# Substitutions in a minibinder against heme-binding-like protein At3g10130

The target was the chloroplastic heme-binding-like protein At3g10130, from Pentapetalae.

Target sequence: MGMVLGKITVETPKYEVLATTGDYEIRKYSPSVIAEVTYDPTQFNSDKDGGFTILANYIGAFGKPMNEKPEKIEMTVPVITKTASEKIAMTAPVVTKSGVGGSETVTMGFILPSKYVKAEDAPRPLDERVVIREEGERKYGVVRFSGVARDEVVAEKVEKLKACLERDGYKVAGDFVLGRYNPPWTLPPLRTNEVMIPVE

Starting binder sequence: GELTDEEMEEIIEAIIEMSREQMKYSSVVDAHTEYLQFILEVDRLKDQARKAGDENRLRFLRLFARRFRKFMRKLIEEKAREKKAQ

Here is the predicted structure of the unmutated complex.
């Protein structure tokens, strides 16, 4: 079956490659509509309606779409995560201070299919925690890698990518975003993961 | 065609065990992402099987979804407890 072999068969975000090195790419992503949720990942909850699963409810992956039309929305990859930044962007050397005392939040989401051009083209979520927003044309330095994207591996990729971008004269414009492209049963050597750092 | 229910159960258990090993050291956020990916992918595959009229595949996917969801929810609960204990 193709799903264990890592084949990507759904829509992915549109982009243009502006530069390629042996270490990373610079990509310019087309404007897009994003569905996302922000939540506290440490909150223990046995309820079916845990914060991050409301994205699946919105698009109708659990049956009835929880949006006003209702309209079932096709999935895309990657699933994107972003951890809330500390307020130290330019001088955060080694020690991460995200959530002194554990006030860390995560934004999880994905880009809606390209037929949704404006936020108003997407059906309104029934749950206010689902945010539909537009994202304009943007540039990222991107590193693609296989294997399981464990925290230690991701941190290493982020650090190296930042160093490469700065070496080459790019200005980092924000926190990294992690994209995961495959379902959990994909064999590690066949997985696709990307660390993406916004640049000016 | 042609997988028996017993063969389906064996395949599902193998997938669960493989996923358990791959996620043994994953963070709770990693587990959340994997769970969302699972939900989305299984829904897509069910839709494809339904459109193709592939009843055997649809039956497998329903069984897999039920068993894998139970596994993932338990895994997520476990990781949430471990993070709080830190």
């Amino acid at each position: 079956m193709g799903m264990v072999l890592g084949k990507i068969t759904v829509e992915t975000p549109k982009y243009e490659v502006l530069a390629t090195t042996g270490d990373y790419e610079i990509r310019k992503y087309s404007p897009s509509v994003i569905a996302e949720v922000t939540y506290d990942p440490t909150q223990f909850n046995s309820d079916k309606d845990g914060g991050f699963t409301i994205l699946a409810n919105y698009i109708g992956a659990f049956g009835k779409p929880m949006n006003e039309k209702p309209e079932k929305i096709e999935m895309t990859v990657p699933v994107i995560t972003k951890t809330a930044s500390e307020k130290i962007a330019m001088t955060a050397p080694v020690v991460t201070k995200s959530g002194v005392g554990g006030s860390e939040t995560v934004t999880m989401g994905f880009i809606l299919p390209s037929k949704y051009v404006k936020a108003e083209d997407a059906p309104r979520p029934l749950d206010e925690r689902v945010v539909i927003r537009e994202e304009g044309e943007r540039k990222y330095g991107v590193v693609r890698f296989s294997g399981v994207a464990r925290d230690e591996v991701v941190a290493e990729k982020v650090e190296k990518l930042k160093a490469c971008l700065e070496r080459d004269g790019y200005k980092v414009a924000g926190d990294f975003v992690l994209g995961r492209y495959n379902p959990p049963w994909t064999l590690p050597p066949l997985r696709t993961n990307e660390v993406m750092i916004p640049v000016e | 065609g042609e997988l028996t229910d017993e063969e389906m159960e064996e395949i599902i258990e193998a997938i669960i065990e493989m996923s358990r090993e791959q996620m043994k050291y994953s963070s709770v956020v990693d587990a959340h992402t994997e769970y969302l990916q699972f939900i989305l992918e299984v829904d897509r595959l069910k839709d494809q099987a339904r459109k193709a009229g592939d009843e055997n595949r649809l039956r497998f996917l329903r069984l897999f979804a039920r068993r894998f969801r139970k596994f993932m929810r338990k895994l997520i609960e476990e990781k949430a407890r471990e993070k709080k204990a830190q």

All structures and outcomes described here were computed, not measured.

## Mutant 1: M18->V and E77->R

Together, M18->V and E77->R in the binder were predicted to be about neutral for binding. In helix 1, M18 had rested on the target's W185 and L187, whereas the shorter valine only grazed W185. In helix 3, E77 had leaned on target F44, while arginine merely brushed F44, S46 and D47. Neither original contact appeared essential, and the starting design remained the current lead.

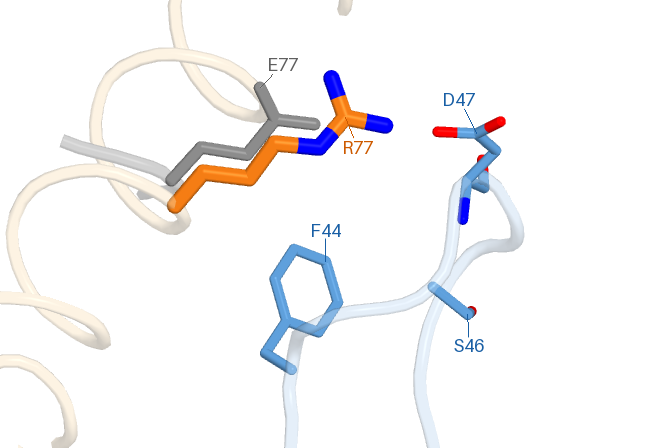
E77->R beside target F44, S46 and D47, with the old side chain gray, the new one orange and target residues blue. Throughout, dashed lines are the polar contacts of just the one model drawn; some don't hold up in repeat predictions, and the text doesn't count them.

## Mutant 2: S19->F and R69->E

The S19->F, R69->E mutant roughly kept its predicted affinity and was not carried forward. Phenylalanine reached from helix 1 onto target P184, which serine had scarcely touched, while glutamate in helix 3 gave up R69's contact with target F62. The gain and loss may have cancelled, or both may have mattered little.

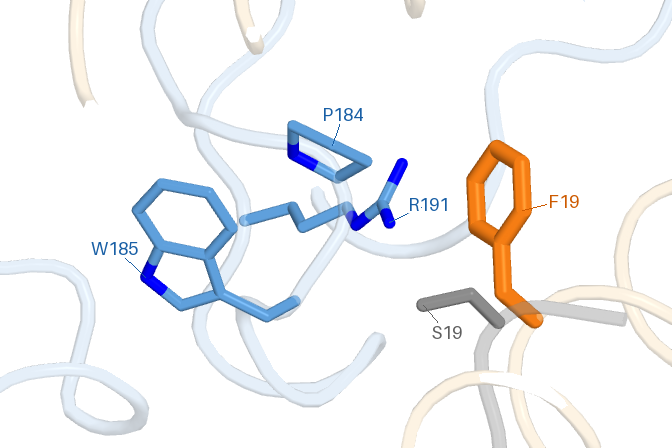
S19->F with target P184, W185 and R191.

## Mutant 3: H32->Y and T33->D

The binder bearing H32->Y and T33->D fell far below the current lead in predicted binding. In helix 2, H32 had hydrogen-bonded to target Y39 beside P41 and F52, and T33 had touched target V79 and hydrogen-bonded to R180. The mutant could not be placed reliably. Tyrosine may have been too bulky, or aspartate costly to bury against V79.

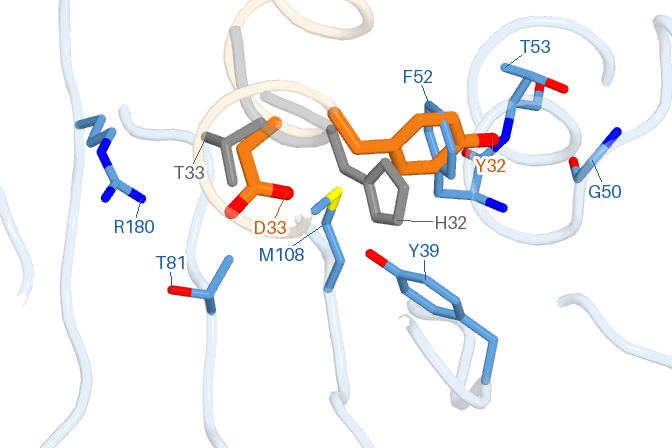
H32->Y and T33->D laid onto the earlier design's pose, near target Y39, F52, T81 and R180.

## Mutant 4: F38->Y and R57->E

The calculations estimated that F38->Y with R57->E diminished binding. F38, in helix 2, had lain against target P184 and W185, whereas R57, in helix 3, had no consistent partner on the target. That made a hydroxyl added to a nonpolar contact the likelier cause, although no dependable complex emerged and the charge reversal could have contributed.

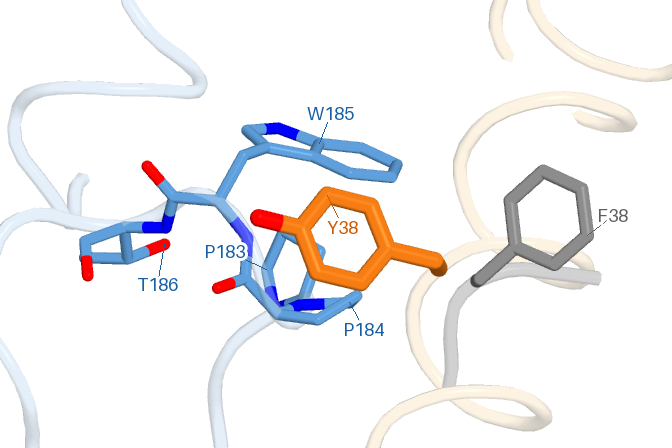
F38->Y superposed on the earlier design's pose, beside target P183, P184, W185 and T186.

## Mutant 5: H32->V and F68->W

The H32->V and F68->W substitutions seemed to hurt predicted binding, and left the binder's placement uncertain. Valine could not supply histidine's hydrogen bond to target Y39. In helix 3, tryptophan may have crowded the space where F68 had met target P184 and W185.

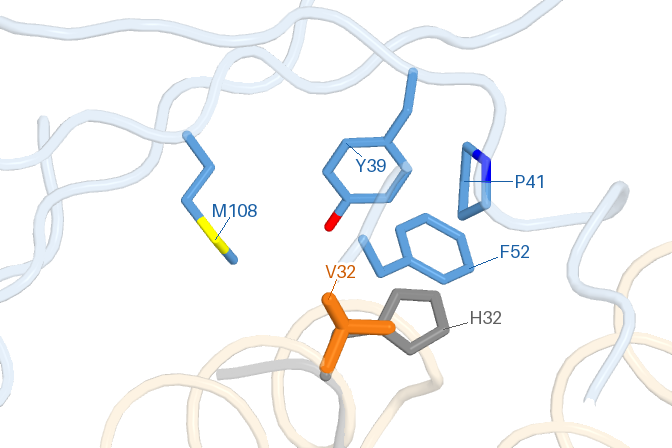
H32->V among target Y39, P41, F52 and M108.

## Mutant 6: I39->V and R44->P

With I39->V and R44->P, the binder was expected to associate far less readily than the current lead. I39 had contacted target F62, and R44 had hydrogen-bonded to target T9 while lying along V10 and M75. No trustworthy arrangement was found. Proline lacks a backbone amide hydrogen and plausibly disrupted helix 2, though shortening I39 may also have cost packing.

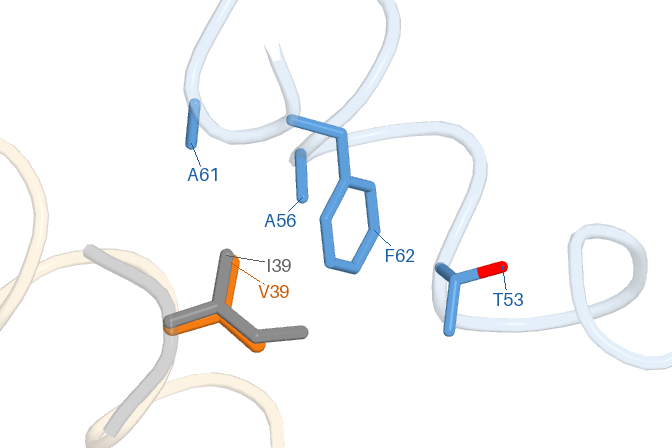
I39->V near target T53, A56, A61 and F62.

## Mutant 7: V28->P and K84->L

V28->P with K84->L was computed to be strongly unfavorable for binding. V28, at the start of helix 2, and K84, late in helix 3, had touched the target loop at P41 and T42 respectively. Proline is often tolerated in a helix's first turn, and without a reliable complex the contacts did not explain so large a loss.

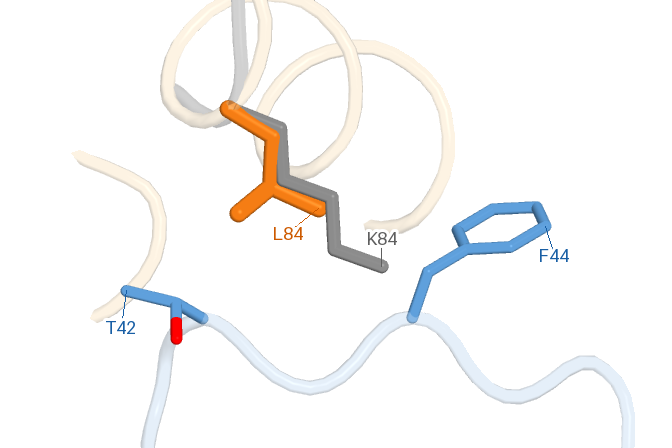
K84->L overlaid on the earlier design's pose, next to target T42 and F44.

## Mutant 8: M18->L and I39->R

The M18->L, I39->R mutant lost a great deal of predicted affinity and had no well-defined binding mode. Binder position 18, facing target W185 and L187, had already tolerated valine, so suspicion fell on position 39. There a long, charged side chain replaced a compact hydrophobic one against target F62.

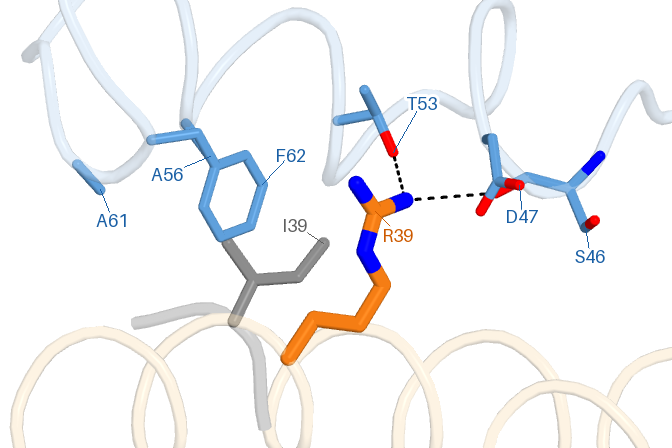
I39->R with target S46, D47, T53, A56, A61 and F62.

## Mutant 9: E34->V

The binder bearing E34->V performed much like the current lead in the predictions, and the substitution was not kept. Valine preserved this helix 2 position's contact with target P184 but lost the salt bridge to R191. That ion pair apparently contributed little, perhaps because it barely repaid the cost of shedding water.

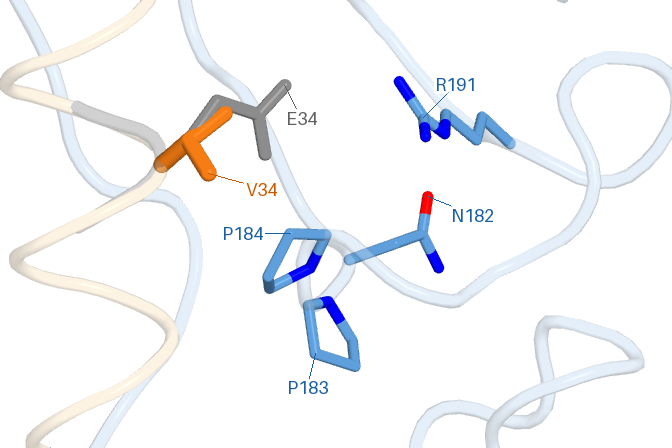
E34->V beside target N182, P183, P184 and R191.

## Mutant 10: D30->E and Q37->L

The calculations estimated that D30->E with Q37->L greatly boosted binding, and this mutant became the current lead. In helix 2, D30 had formed a salt bridge with target R180 but sat close to the like-charged D151. Glutamate simply lay against R180, with neither interaction.

Q37 had touched target V79 and N182 and hydrogen-bonded to the R180 backbone. Leucine gave up that bond and nestled among V79, R180, Y181 and N182. Better nonpolar packing and relief of repulsion were both plausible, but their shares could not be separated.

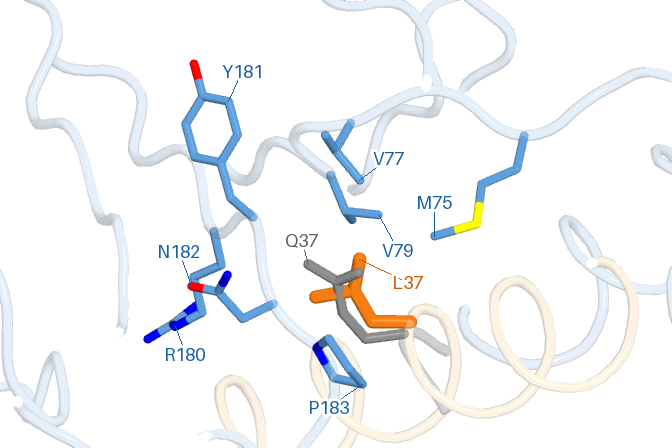
Q37->L among target V79, R180, Y181, N182 and their neighbors.

## Mutant 11: H32->E

The H32->E substitution seemed to help predicted binding and joined E30 and L37 in the current lead. Glutamate retained histidine's hydrogen bond to target Y39 and its packing against Y39, P41 and F52, so the local contacts did not explain the gain. A small shift of helix 2 may have contributed: binder Y35 gained contact with target F44 and a hydrogen bond to D49, while binder L36 lost target L55 and A56.

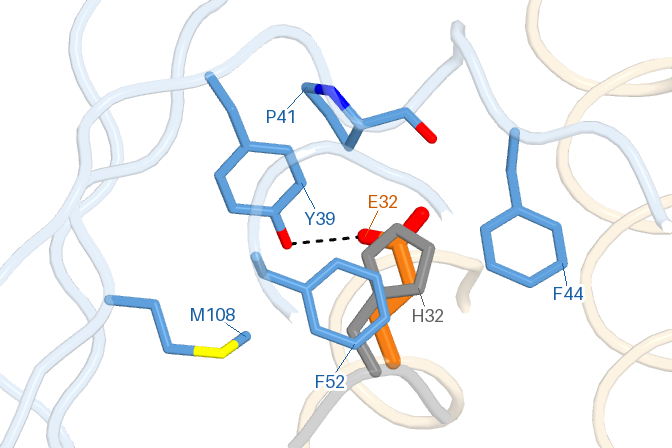
H32->E with target Y39, P41, F44, F52 and M108.

## Mutant 12: L37->F and D43->N

Carrying L37->F and D43->N, the binder was predicted to associate much less readily than the current lead. Phenylalanine reached beyond leucine to target M75, V77 and P183, but binder L36 lost target V79, suggesting that the ring displaced the helix. Asparagine stayed against target A61 while forfeiting D43's salt bridge to target K72. Either effect could have outweighed the added packing.

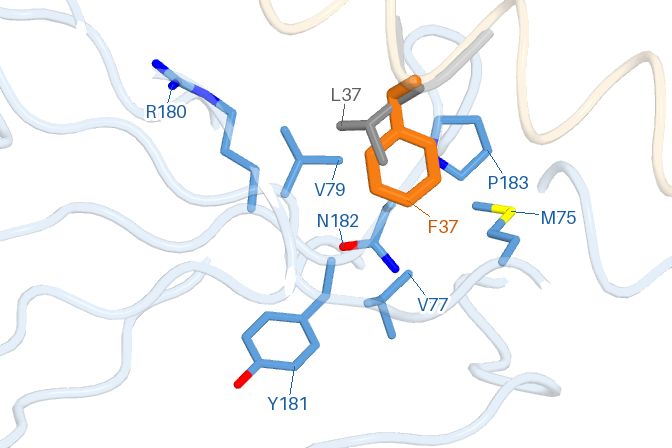
L37->F near target M75, V77, V79 and R180 through P183.

## Mutant 13: E32->R and D47->K

E32->R with D47->K was predicted to be highly unfavorable for binding. Both reversed charges on helix 2. Arginine still touched target Y39 and F52 but lost the Y39 hydrogen bond and the P41 contact. Lysine exchanged D47's salt bridge to target K72 for one to target E74. Since lysine found a new partner, arginine looked the likelier cause, though it was not tested alone.

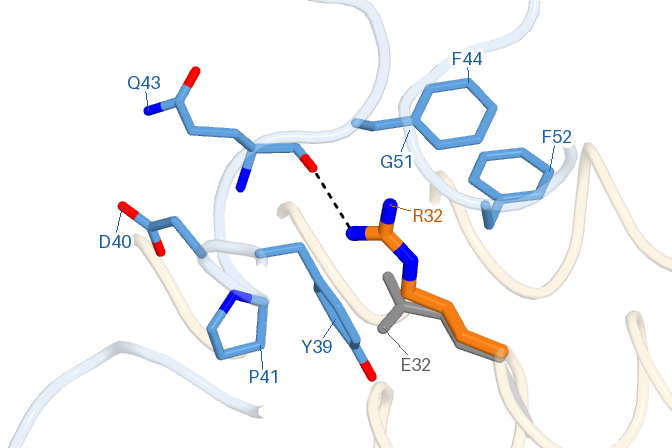
E32->R beside target Y39, P41, F44 and F52.

## Mutant 14: L37->W and E41->Y

The L37->W, E41->Y mutant suffered a large loss of modelled affinity. Tryptophan spread onto target M75, V77 and P183 and hydrogen-bonded to the R180 backbone. Tyrosine, a helical turn along, kept E41's contacts with target P183 and W185 and bonded to the backbone of G6 and I8.

Meanwhile, binder L36 again lost target V79, and binder R44 lost its hydrogen bond to target T9 and its contact with V10. The large rings probably made their contacts at their neighbors' expense.

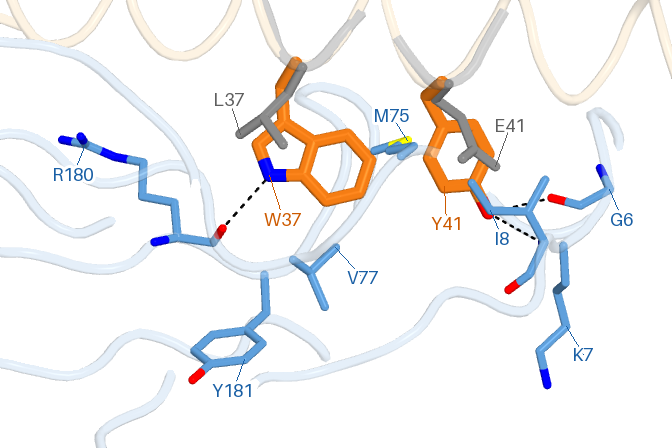
L37->W and E41->Y with target G6, I8, M75, V77 and R180.

## Mutant 15: T33->A and E41->M

The binder bearing T33->A and E41->M outperformed the current lead in predicted binding and replaced it. Alanine kept contact with target R180 but no longer reached V79 or T81. Methionine retained target P183 and W185 and added I8 and M75, a nonpolar setting that should suit a flexible, uncharged side chain better than glutamate. That was a reasonable explanation, but alanine's contribution was not separated from it.

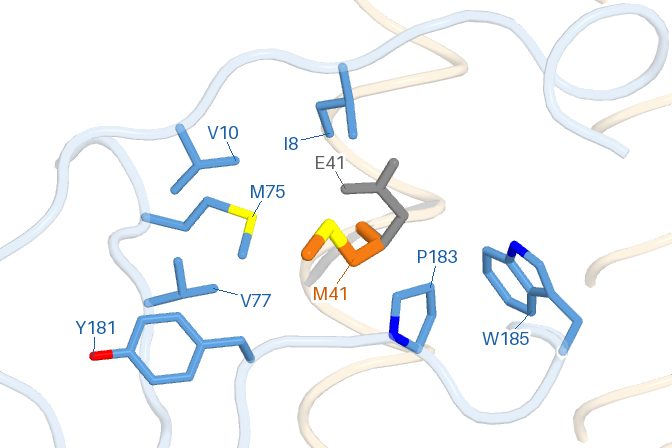
E41->M among target I8, M75, P183 and W185.

## The final design

The best design combined D30->E, H32->E, T33->A, Q37->L and E41->M, all in helix 2. It was predicted to bind far better than the starting design, with a confidently modelled interface.

Final binder sequence: GELTDEEMEEIIEAIIEMSREQMKYSSVVEAEAEYLLFILMVDRLKDQARKAGDENRLRFLRLFARRFRKFMRKLIEEKAREKKAQ

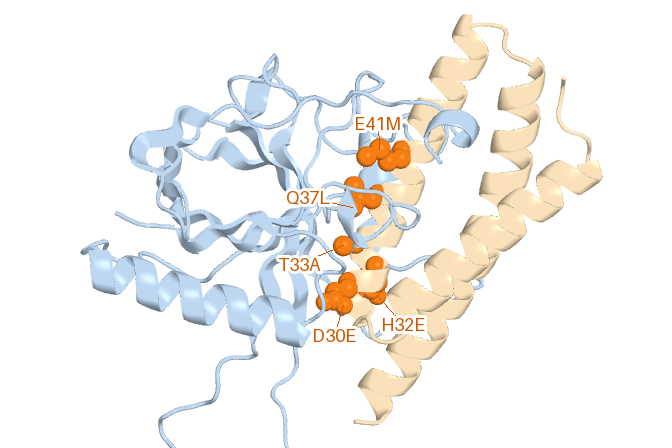
The whole final complex, with the target pale blue, the binder pale orange and side chains that differ from the start as orange spheres.

## What this target wants from a binder

The predictions favored a continuous helix 2 with a hydrophobic center. Binder L36, L37 and L40 covered target F52, I59, M75, V79 and M108, while binder F38 and M41, supported by F64 and F68, surrounded the target's P183 to W185 loop. The best designs had leucine at 37, and the best of all paired methionine at 41 with alanine at 33.

Polar groups were favored on either side of that center. Glutamate at binder position 32, hydrogen-bonded to target Y39, was the only improvement isolated by a single substitution. Binder E30 lay against target R180, and binder D43 paired with target K72. Binder positions 18, 19, 34, 69 and 77 each tolerated a replacement.

The predictions disfavored binders with aromatic rings at 37, tyrosine at 38 or 41, tyrosine, valine or arginine at 32, aspartate at 33, replacements of I39, or proline in helix 2. Each of these came with another substitution, so individual blame remained an inference. Overall, side chains that fitted alongside their neighbors fared better than larger ones that touched more of the target.